# Fitting a nanobody to an HxlR-type protein

The target is an HxlR-type helix-turn-helix protein from Bacteroidota, possibly one domain of a longer chain. Its site is largely helical, with L17, Y21 and C24 in one stretch and R79 through N90 in another.

Target sequence: MLSIKDALEAVEGRWKLLILYSLCSGPKRFSEIGREVAGITDKTLAKELKALQANKLIKRDVYDTSPPTVEYTITKHGRSLNKVLYELWNWGLAHRKEVIGK

The binder is a nanobody of 125 residues, numbered sequentially rather than by an antibody scheme.

Starting sequence: QVQLVETGGGLVQAGGSLRLSCAASGRSISGYSVAWFRQAPGTEREFVALITKNGRTHYADSVKGRFVISRDNDKNMAYLQMNSLKSEDTAIYYCGALFDFLIPLPVEADDINYWGQGTQVTVSS

Here is the predicted structure of the unmutated complex.
């Protein structure tokens, strides 16, 4: 039960999966993620990125440029969620048929 | 589930062409990326090409410019057009489908949710 709770907390809410999805096409800067995740505020994005980083789903790199460049990258651990989401998606399809009949 | 069946393999002379087909059944492939892998004797399955659900393509360096992956969601099919074939392209070719959300790039064999049974391609010199 504790392991399921940890998994749910790692991806819960409106934003974490959308942020991970944005990063799947490659490393991005804070403002690029903000533009791709419609409706997220900068405050919420900063909070969500810290949570994702704490769970090792993304990494944050600072490059020695002028001005310094900060990039966020989805990790291999973050990408491993694809198999979990696949199973949830399948269960969701069956669940929808059970509840709605479609 | 998704069942995948490859067709179109065979014997071909070097410099020739083949078109592989991957027929899906059980569920539409529209929600999946489709990949081709190949395996020569004594090797691991190696990535060849990927087409995402929205049509973006990726190729292994060894096949760029010679192979073209495509898909037809209405027919529940994916294809691999192989041109300018070389002896080193000889292998069993497998199509695979993977859930198209957090696509790993590069795609590894362990990322594939469903595999076909494979079709042999033999390129003679």
């Amino acid at each position: 039960m504790l392991s399921i709770k940890d998994a749910l907390e790692a991806v819960e809410g409106r934003w974490k999966l959308l942020i991970l999805y944005s990063l799947c096409s490659g490393p991005k800067r804070f403002s690029e993620i903000g533009r791709e995740v419609a409706g997220i505020t900068d405050k919420t994005l900063a909070k969500e990125l810290k949570a994702l980083q704490a769970n090792k789903l993304i990494k944050r790199d600072v490059y020695d440029t002028s001005p310094p460049t900060v990039e966020y990258t989805i990790t291999k651990h973050g990408r491993s969620l694809n198999k979990v989401l696949y199973e949830l998606w399948n269960w969701g399809l069956a669940h929808r048929k059970e509840v709605i009949g479609k | 589930q998704v069942q995948l069946v490859e067709t179109g393999g065979g014997l071909v002379q070097a410099g020739g062409s083949l078109r592989l087909s991957c027929a899906a059944s059980g569920r539409s492939i529209s929600g999946y990326s489709v990949a081709w892998f190949r395996q020569a004797p004594g090797t691991e399955r190696e990535f060849v090409a990927l087409i995402t659900k929205n049509g973006r393509t990726h190729y292994a360096d060894s096949v760029k410019g010679r192979f073209v992956i495509s898909r037809d969601n209405d027919k529940n099919m994916a294809y691999l057009q192989m041109n300018s074939l070389k002896s080193e392209d000889t292998a069993i070719y497998y199509c695979g489908a993977l859930f198209d959300f957090l696509i790993p790039l590069p795609v590894e064999a362990d990322d594939i949710n469903y595999w076909g049974q494979g079709t042999q391609v033999t390129v003679s010199s």

All structures and binding effects here come from computation, not measurement. Each round mutates the template, meaning the best binder so far, and is judged against it.

## The loops facing Y86 and W89

Q: Round 1 changes CDR3: F to P at position 99, L to Q at 105 and D to E at 111. What happens?

A: Predicted affinity falls sharply, and no reliable complex emerges. Binder F99 lay against target L85, Y86 and W89, with a backbone hydrogen bond to N82, while the other two positions only grazed the target. Proline lacks both an aromatic ring and a backbone NH, making it the likeliest cause.

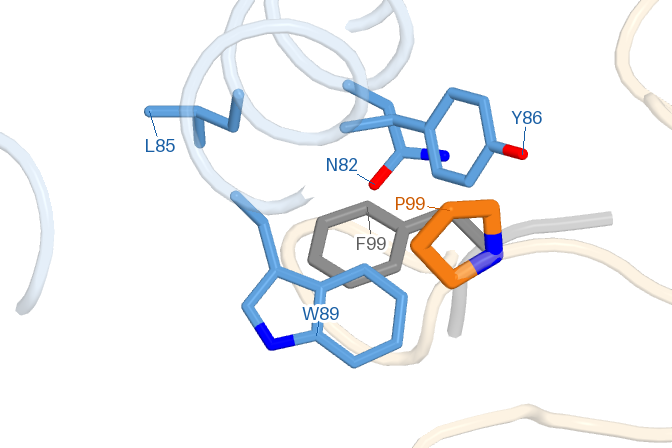
F to P at position 99 near target N82, L85, Y86 and W89, with the old side chain gray, the new one orange and target residues blue. Dashes in these pictures mark polar contacts in a single prediction; the text follows the consensus of the predictions, so the two can differ.

Q: What follows in round 2 from G to N at position 31 in CDR1 and R to H at 56 in CDR2?

A: Predicted binding is improved, and this becomes the template. Binder N31 rests against target W89, where glycine made no lasting contact, while H56 gives up a faint touch on target S25. Covering more tryptophan surface may explain the gain, though neither mutation is tested alone.

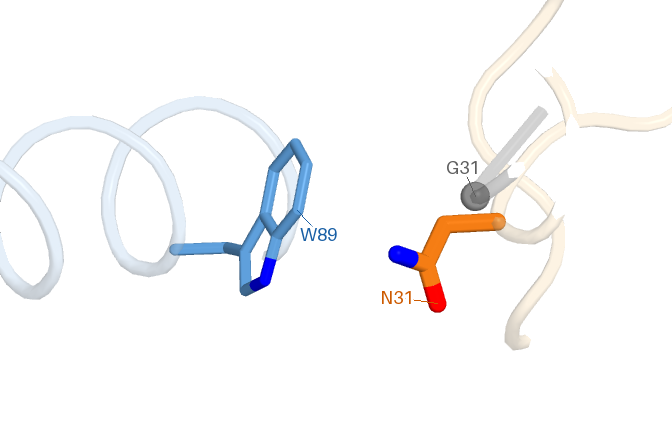
G to N at position 31, beside target W89.

Q: Round 3 tries F to T at position 99, L to D at 105 and N to E at 113, all in CDR3. How does it fare?

A: Predicted binding is much weaker, with no dependable pose, so the template stays. Binder L105 had leaned on target R79, and N113 on Y86. Their replacements add charge, while threonine is probably too small to cover the target surface as F99 did.

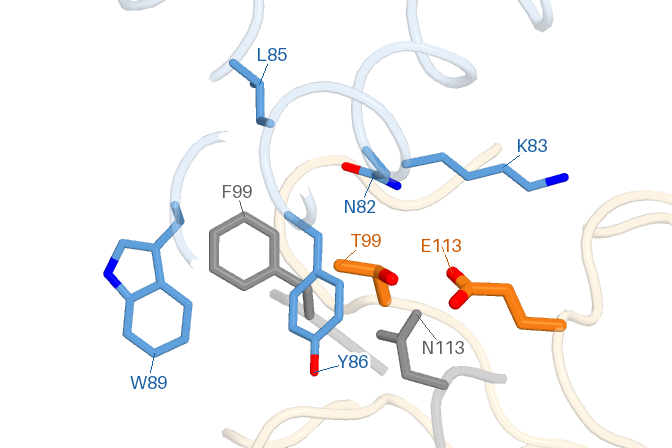
F to T at position 99 and N to E at 113, with target N82, K83, L85, Y86 and W89.

Q: What about round 4, with F to Q at position 99, L to I at 102 and L to W at 105?

A: The set is predicted to diminish binding greatly and is dropped. The binder cannot be placed with confidence. Its L102 had nestled among target L20, Y21, C24, L81, N82 and L85, a pocket that may not accept isoleucine's branching near the backbone. Losing the ring at 99 or enlarging 105 could also be responsible.

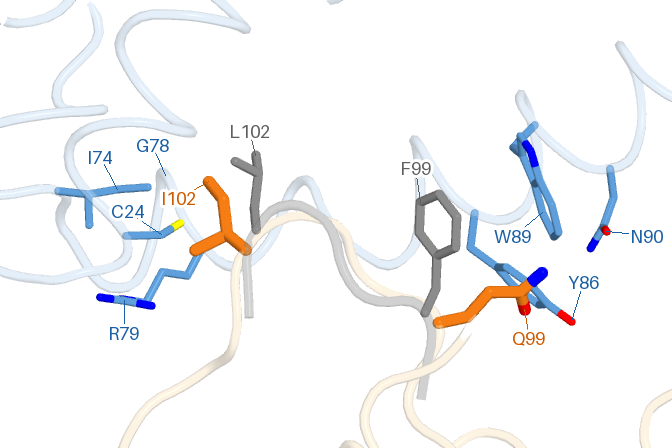
L to I at position 102 and F to Q at 99, overlaid on the template's pose near target C24, I74, Y86 and W89.

## Around Y21, K83 and Y86

Q: Round 5 combines N to I at position 54 in CDR2 with D to Y at 110 and Y to L at 114 in CDR3. What results?

A: Predicted binding is essentially unchanged, and the template stays. Binder I54 loses a hydrogen bond to target Y21, and L114 only brushes Y86, which tyrosine both packed against and hydrogen-bonded. Binder Y110 keeps its backbone bond to target K83 and adds packing there, perhaps offsetting the losses.

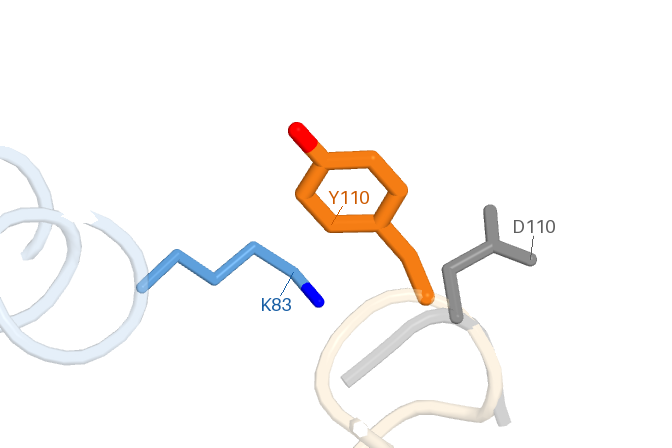
D to Y at position 110, beside target K83.

Q: In round 6, what comes of R to V at position 27 in CDR1 and Y to W at 114?

A: Predicted affinity falls, so both are discarded. Binder V27 loses arginine's light touch on target W89 and L93, and N31 also leaves W89. Binder W114 still meets target Y86, without the hydrogen bond. A less well covered W89 may account for the decline.

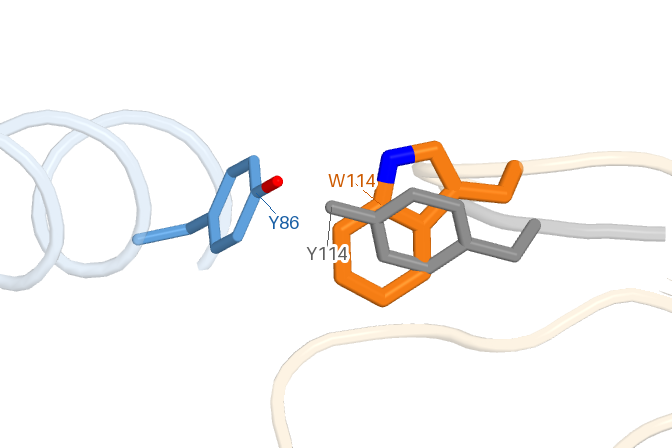
Y to W at position 114, beside target Y86.

Q: Round 7 makes F to W at position 101 and D to T at 111, both in CDR3. What is the effect?

A: Predicted affinity holds about level, and neither is kept. Binder W101 retains target L17, Y21 and a backbone bond to N82 but loses L85, while T111 grazes N82 instead of K83. Binder D100 and D110 gain polar contacts as N31, Y32 and L102 lose some packing, apparently an even trade.

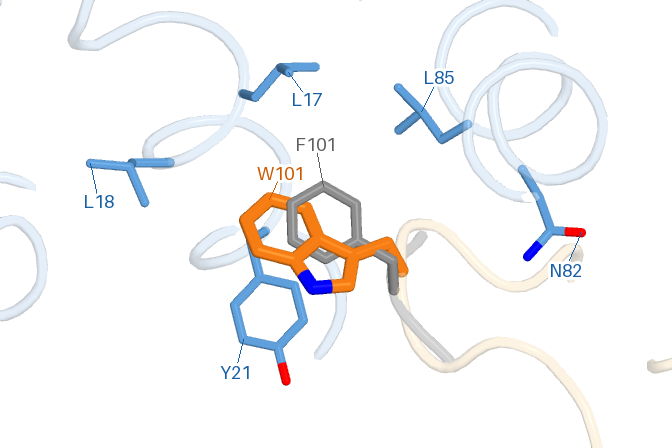
F to W at position 101, with target L17, Y21, N82 and L85.

Q: How does round 8 go, with L to H at position 102 and N to W at 113?

A: Predicted binding is severely reduced, leaving no trustworthy pose, and the template stands. Histidine is polar and flat, probably a poor match for the greasy pocket around target L20 and L81. Tryptophan's bulk beside target Y86 may contribute too.

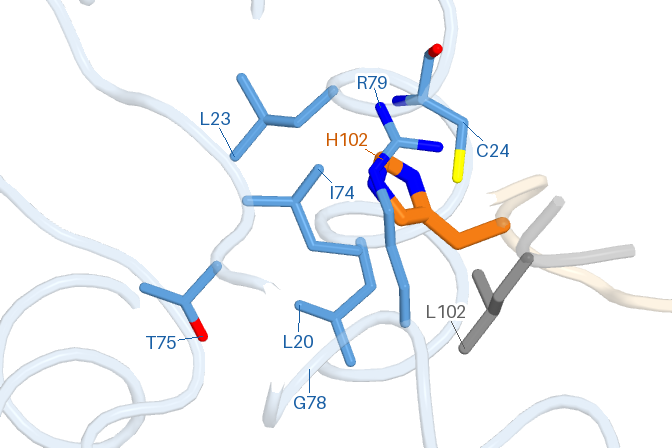
L to H at position 102, overlaid on the template's pose near target L20, C24, I74 and G78.

## CDR3 beside C24 and R79

Q: Round 9 brings I to V at position 103, L to Q at 105 and Y to F at 114. What happens?

A: Predicted binding is stronger, and all three enter the template. Binder positions 103 and 105 give up their contacts with target R79, and Q105 forms a backbone-to-backbone hydrogen bond with C24. Binder F114 keeps packing on target Y86 without a hydroxyl, though N113 slips away.

Salt bridges also appear, from binder E108 and D111 to target R79 and from binder D110 to target K76. The loop may have resettled so that its acids reach this basic edge.

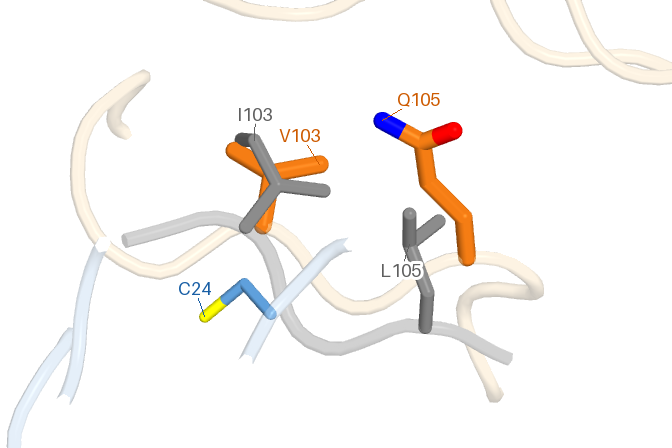
L to Q at position 105 and I to V at 103 near target C24, with the old binder overlaid on the new pose.

Q: What do V to W at position 103 and I to D at 112 do in round 10?

A: Predicted affinity drops steeply, with no credible pose, and both are set aside. Binder V103 only skimmed target C24, and I112 only skimmed K83. Tryptophan may not fit, or aspartate may disturb the loop's own packing; such light contacts leave the cause open.

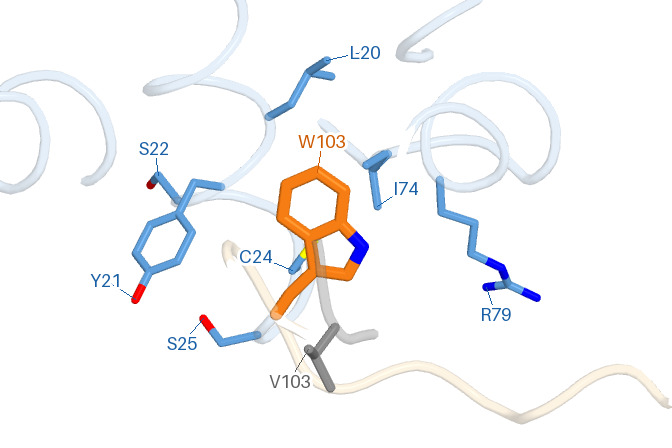
V to W at position 103, overlaid on the template's pose near target Y21, C24, S25 and R79.

Q: Round 11 tests F to W at position 99, P to A at 104 and D to E at 111. With what result?

A: The trio is predicted to boost binding and is carried forward. Binder W99 keeps phenylalanine's contacts, E111 keeps the salt bridge to target R79, and A104 packs against target C24 as well as R79. Binder P106 gains a backbone bond to R79, E108 switches to target K76, and N113 returns to Y86, while Q105 loses its bond to C24 and L102 leaves L85.

Removing proline may let the loop settle closer. With Q105 and E111 both accommodated here, suspicion for round 1 falls more firmly on P99.

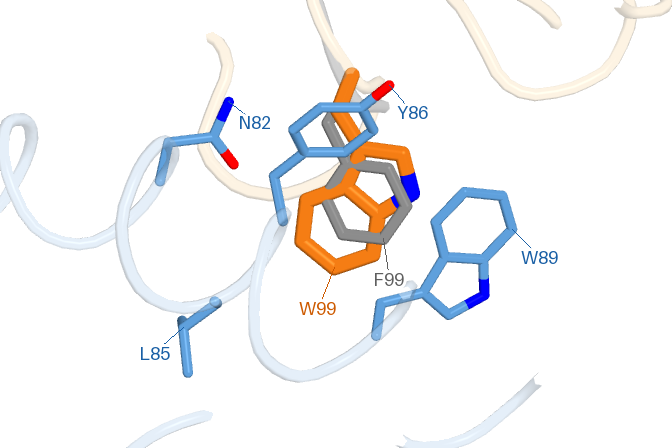
F to W at position 99, with target N82, L85, Y86 and W89.

## The hydrophobic patches and their rim

Q: Round 12 pairs F to L at position 101 with N to T at 113. How does it compare?

A: Predicted binding is weaker, so the template stays. Binder L101 keeps target L85 but no longer reaches L17 or Y21, which both aromatic side chains did. Binder T113 still meets target Y86, while N31 loses W89. The missing ring is the likelier explanation.

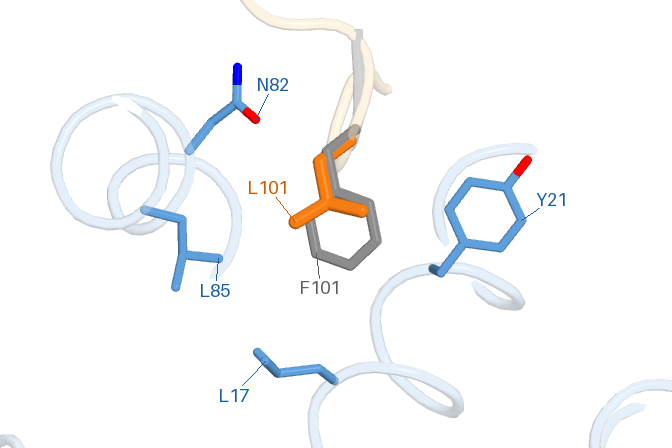
F to L at position 101, with target L17, Y21, N82 and L85.

Q: What follows from Q to E at position 105 and N to Y at 113 in round 13?

A: Predicted affinity falls, and the pair is dropped. Binder Y113 adds hydrogen bonds to target N82 and K83, and E108 regains R79. However, E105 only brushes target C24, A104 loses C24, and P106 loses its bond to R79. New contacts in one place may unseat the loop in another.

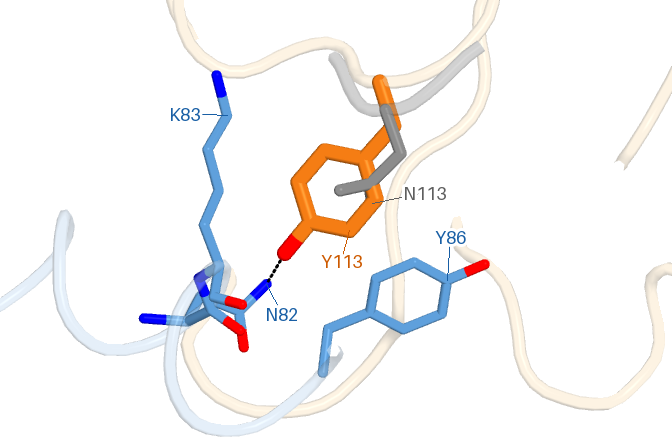
N to Y at position 113, with target N82, K83 and Y86.

Q: Round 14 makes R to K at position 27 and A to R at 104. What is the outcome?

A: Predicted binding is greatly reduced, and neither is retained. Binder K27 barely reaches target N90, to which arginine was hydrogen-bonded. Binder R104 meets target C24 and S25 but loses R79, possibly because the two positive charges repel.

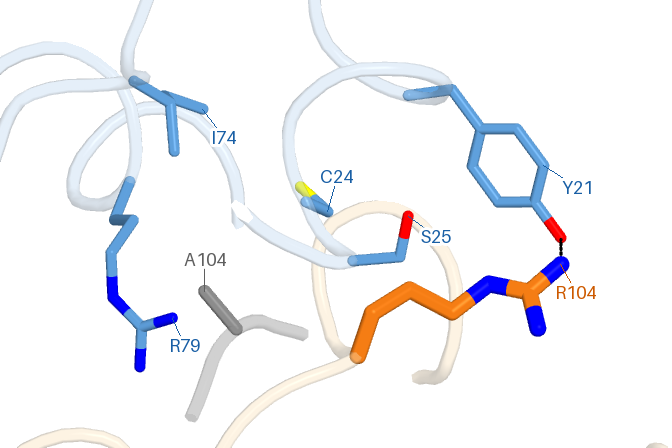
A to R at position 104, with target Y21, C24, S25 and R79.

Q: In round 15, what comes of W to F at position 99, I to L at 112 and F to Y at 114?

A: Predicted binding is about the same, and the template is kept. Binder F99 matches tryptophan's contacts, L112 still grazes target K83, and Y114 restores a hydrogen bond to Y86. Binder R27 gains a bond to Y86, and L102 regains L85. Either ring seems to serve at 99, so W99 may not explain round 11's gain.

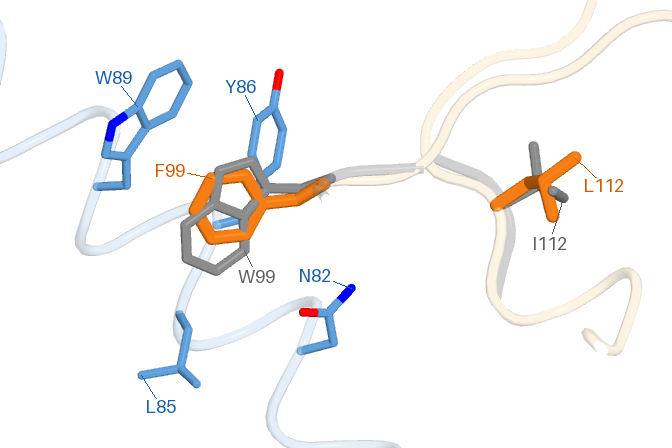
W to F at position 99 and I to L at 112, with target N82, L85, Y86 and W89.

Q: Round 16 tries N to S at position 31 and Y to K at 32 in CDR1, with L to P at 102. What happens?

A: Predicted binding is far weaker, with no convincing complex, and the template stands. Binder N31 had covered target W89, and Y32 had packed against and hydrogen-bonded to Y86. Proline at 102 probably fills the pocket poorly and may break the backbone bond to target N82, though the causes cannot be separated.

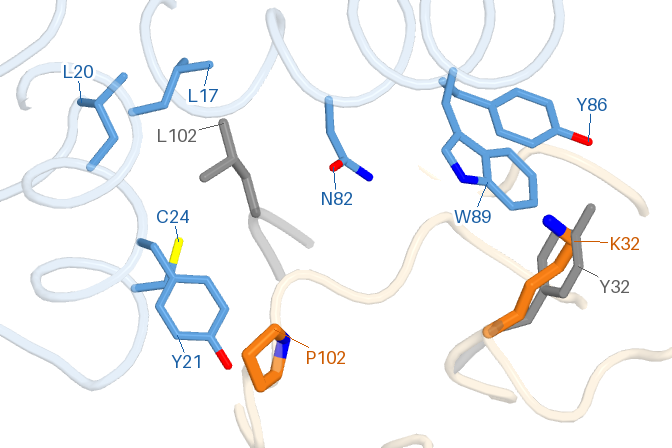
L to P at position 102 and Y to K at 32, overlaid on the template's pose near target L20, Y21, N82 and Y86.

## The whole interface

The best design is the round 11 template, which also carries the mutations of rounds 2 and 9. Its modelled interface is confident, and its predicted binding is much stronger than the starting binder's.

Final sequence: QVQLVETGGGLVQAGGSLRLSCAASGRSISNYSVAWFRQAPGTEREFVALITKNGHTHYADSVKGRFVISRDNDKNMAYLQMNSLKSEDTAIYYCGALWDFLVAQPVEADEINFWGQGTQVTVSS

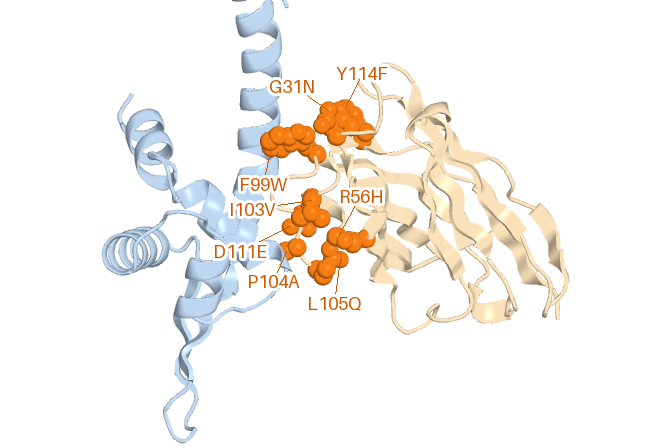
The final complex, with the target pale blue, the binder pale orange and side chains that differ from the start as orange spheres.

The predictions favor a hydrophobic CDR3 core: F or W at 99 over target L85, Y86 and W89, an aromatic at 101 reaching L17 and Y21, and leucine at 102 in the pocket by L20, C24 and L81. The backbones of 99 and 102 hydrogen-bond to target N82.

Around that core, they favor binder R27, N31 and Y32 facing target N90, W89 and Y86, respectively, and F or Y at 114 against Y86. Small side chains at 103 and 104 accompany acids at 108, 110 and 111 that pair with target K76 and R79.

They disfavor losing the ring at 99 or 101, replacing L102, and adding bulk at 103, 104 or 113, though each of these was tried only alongside other mutations.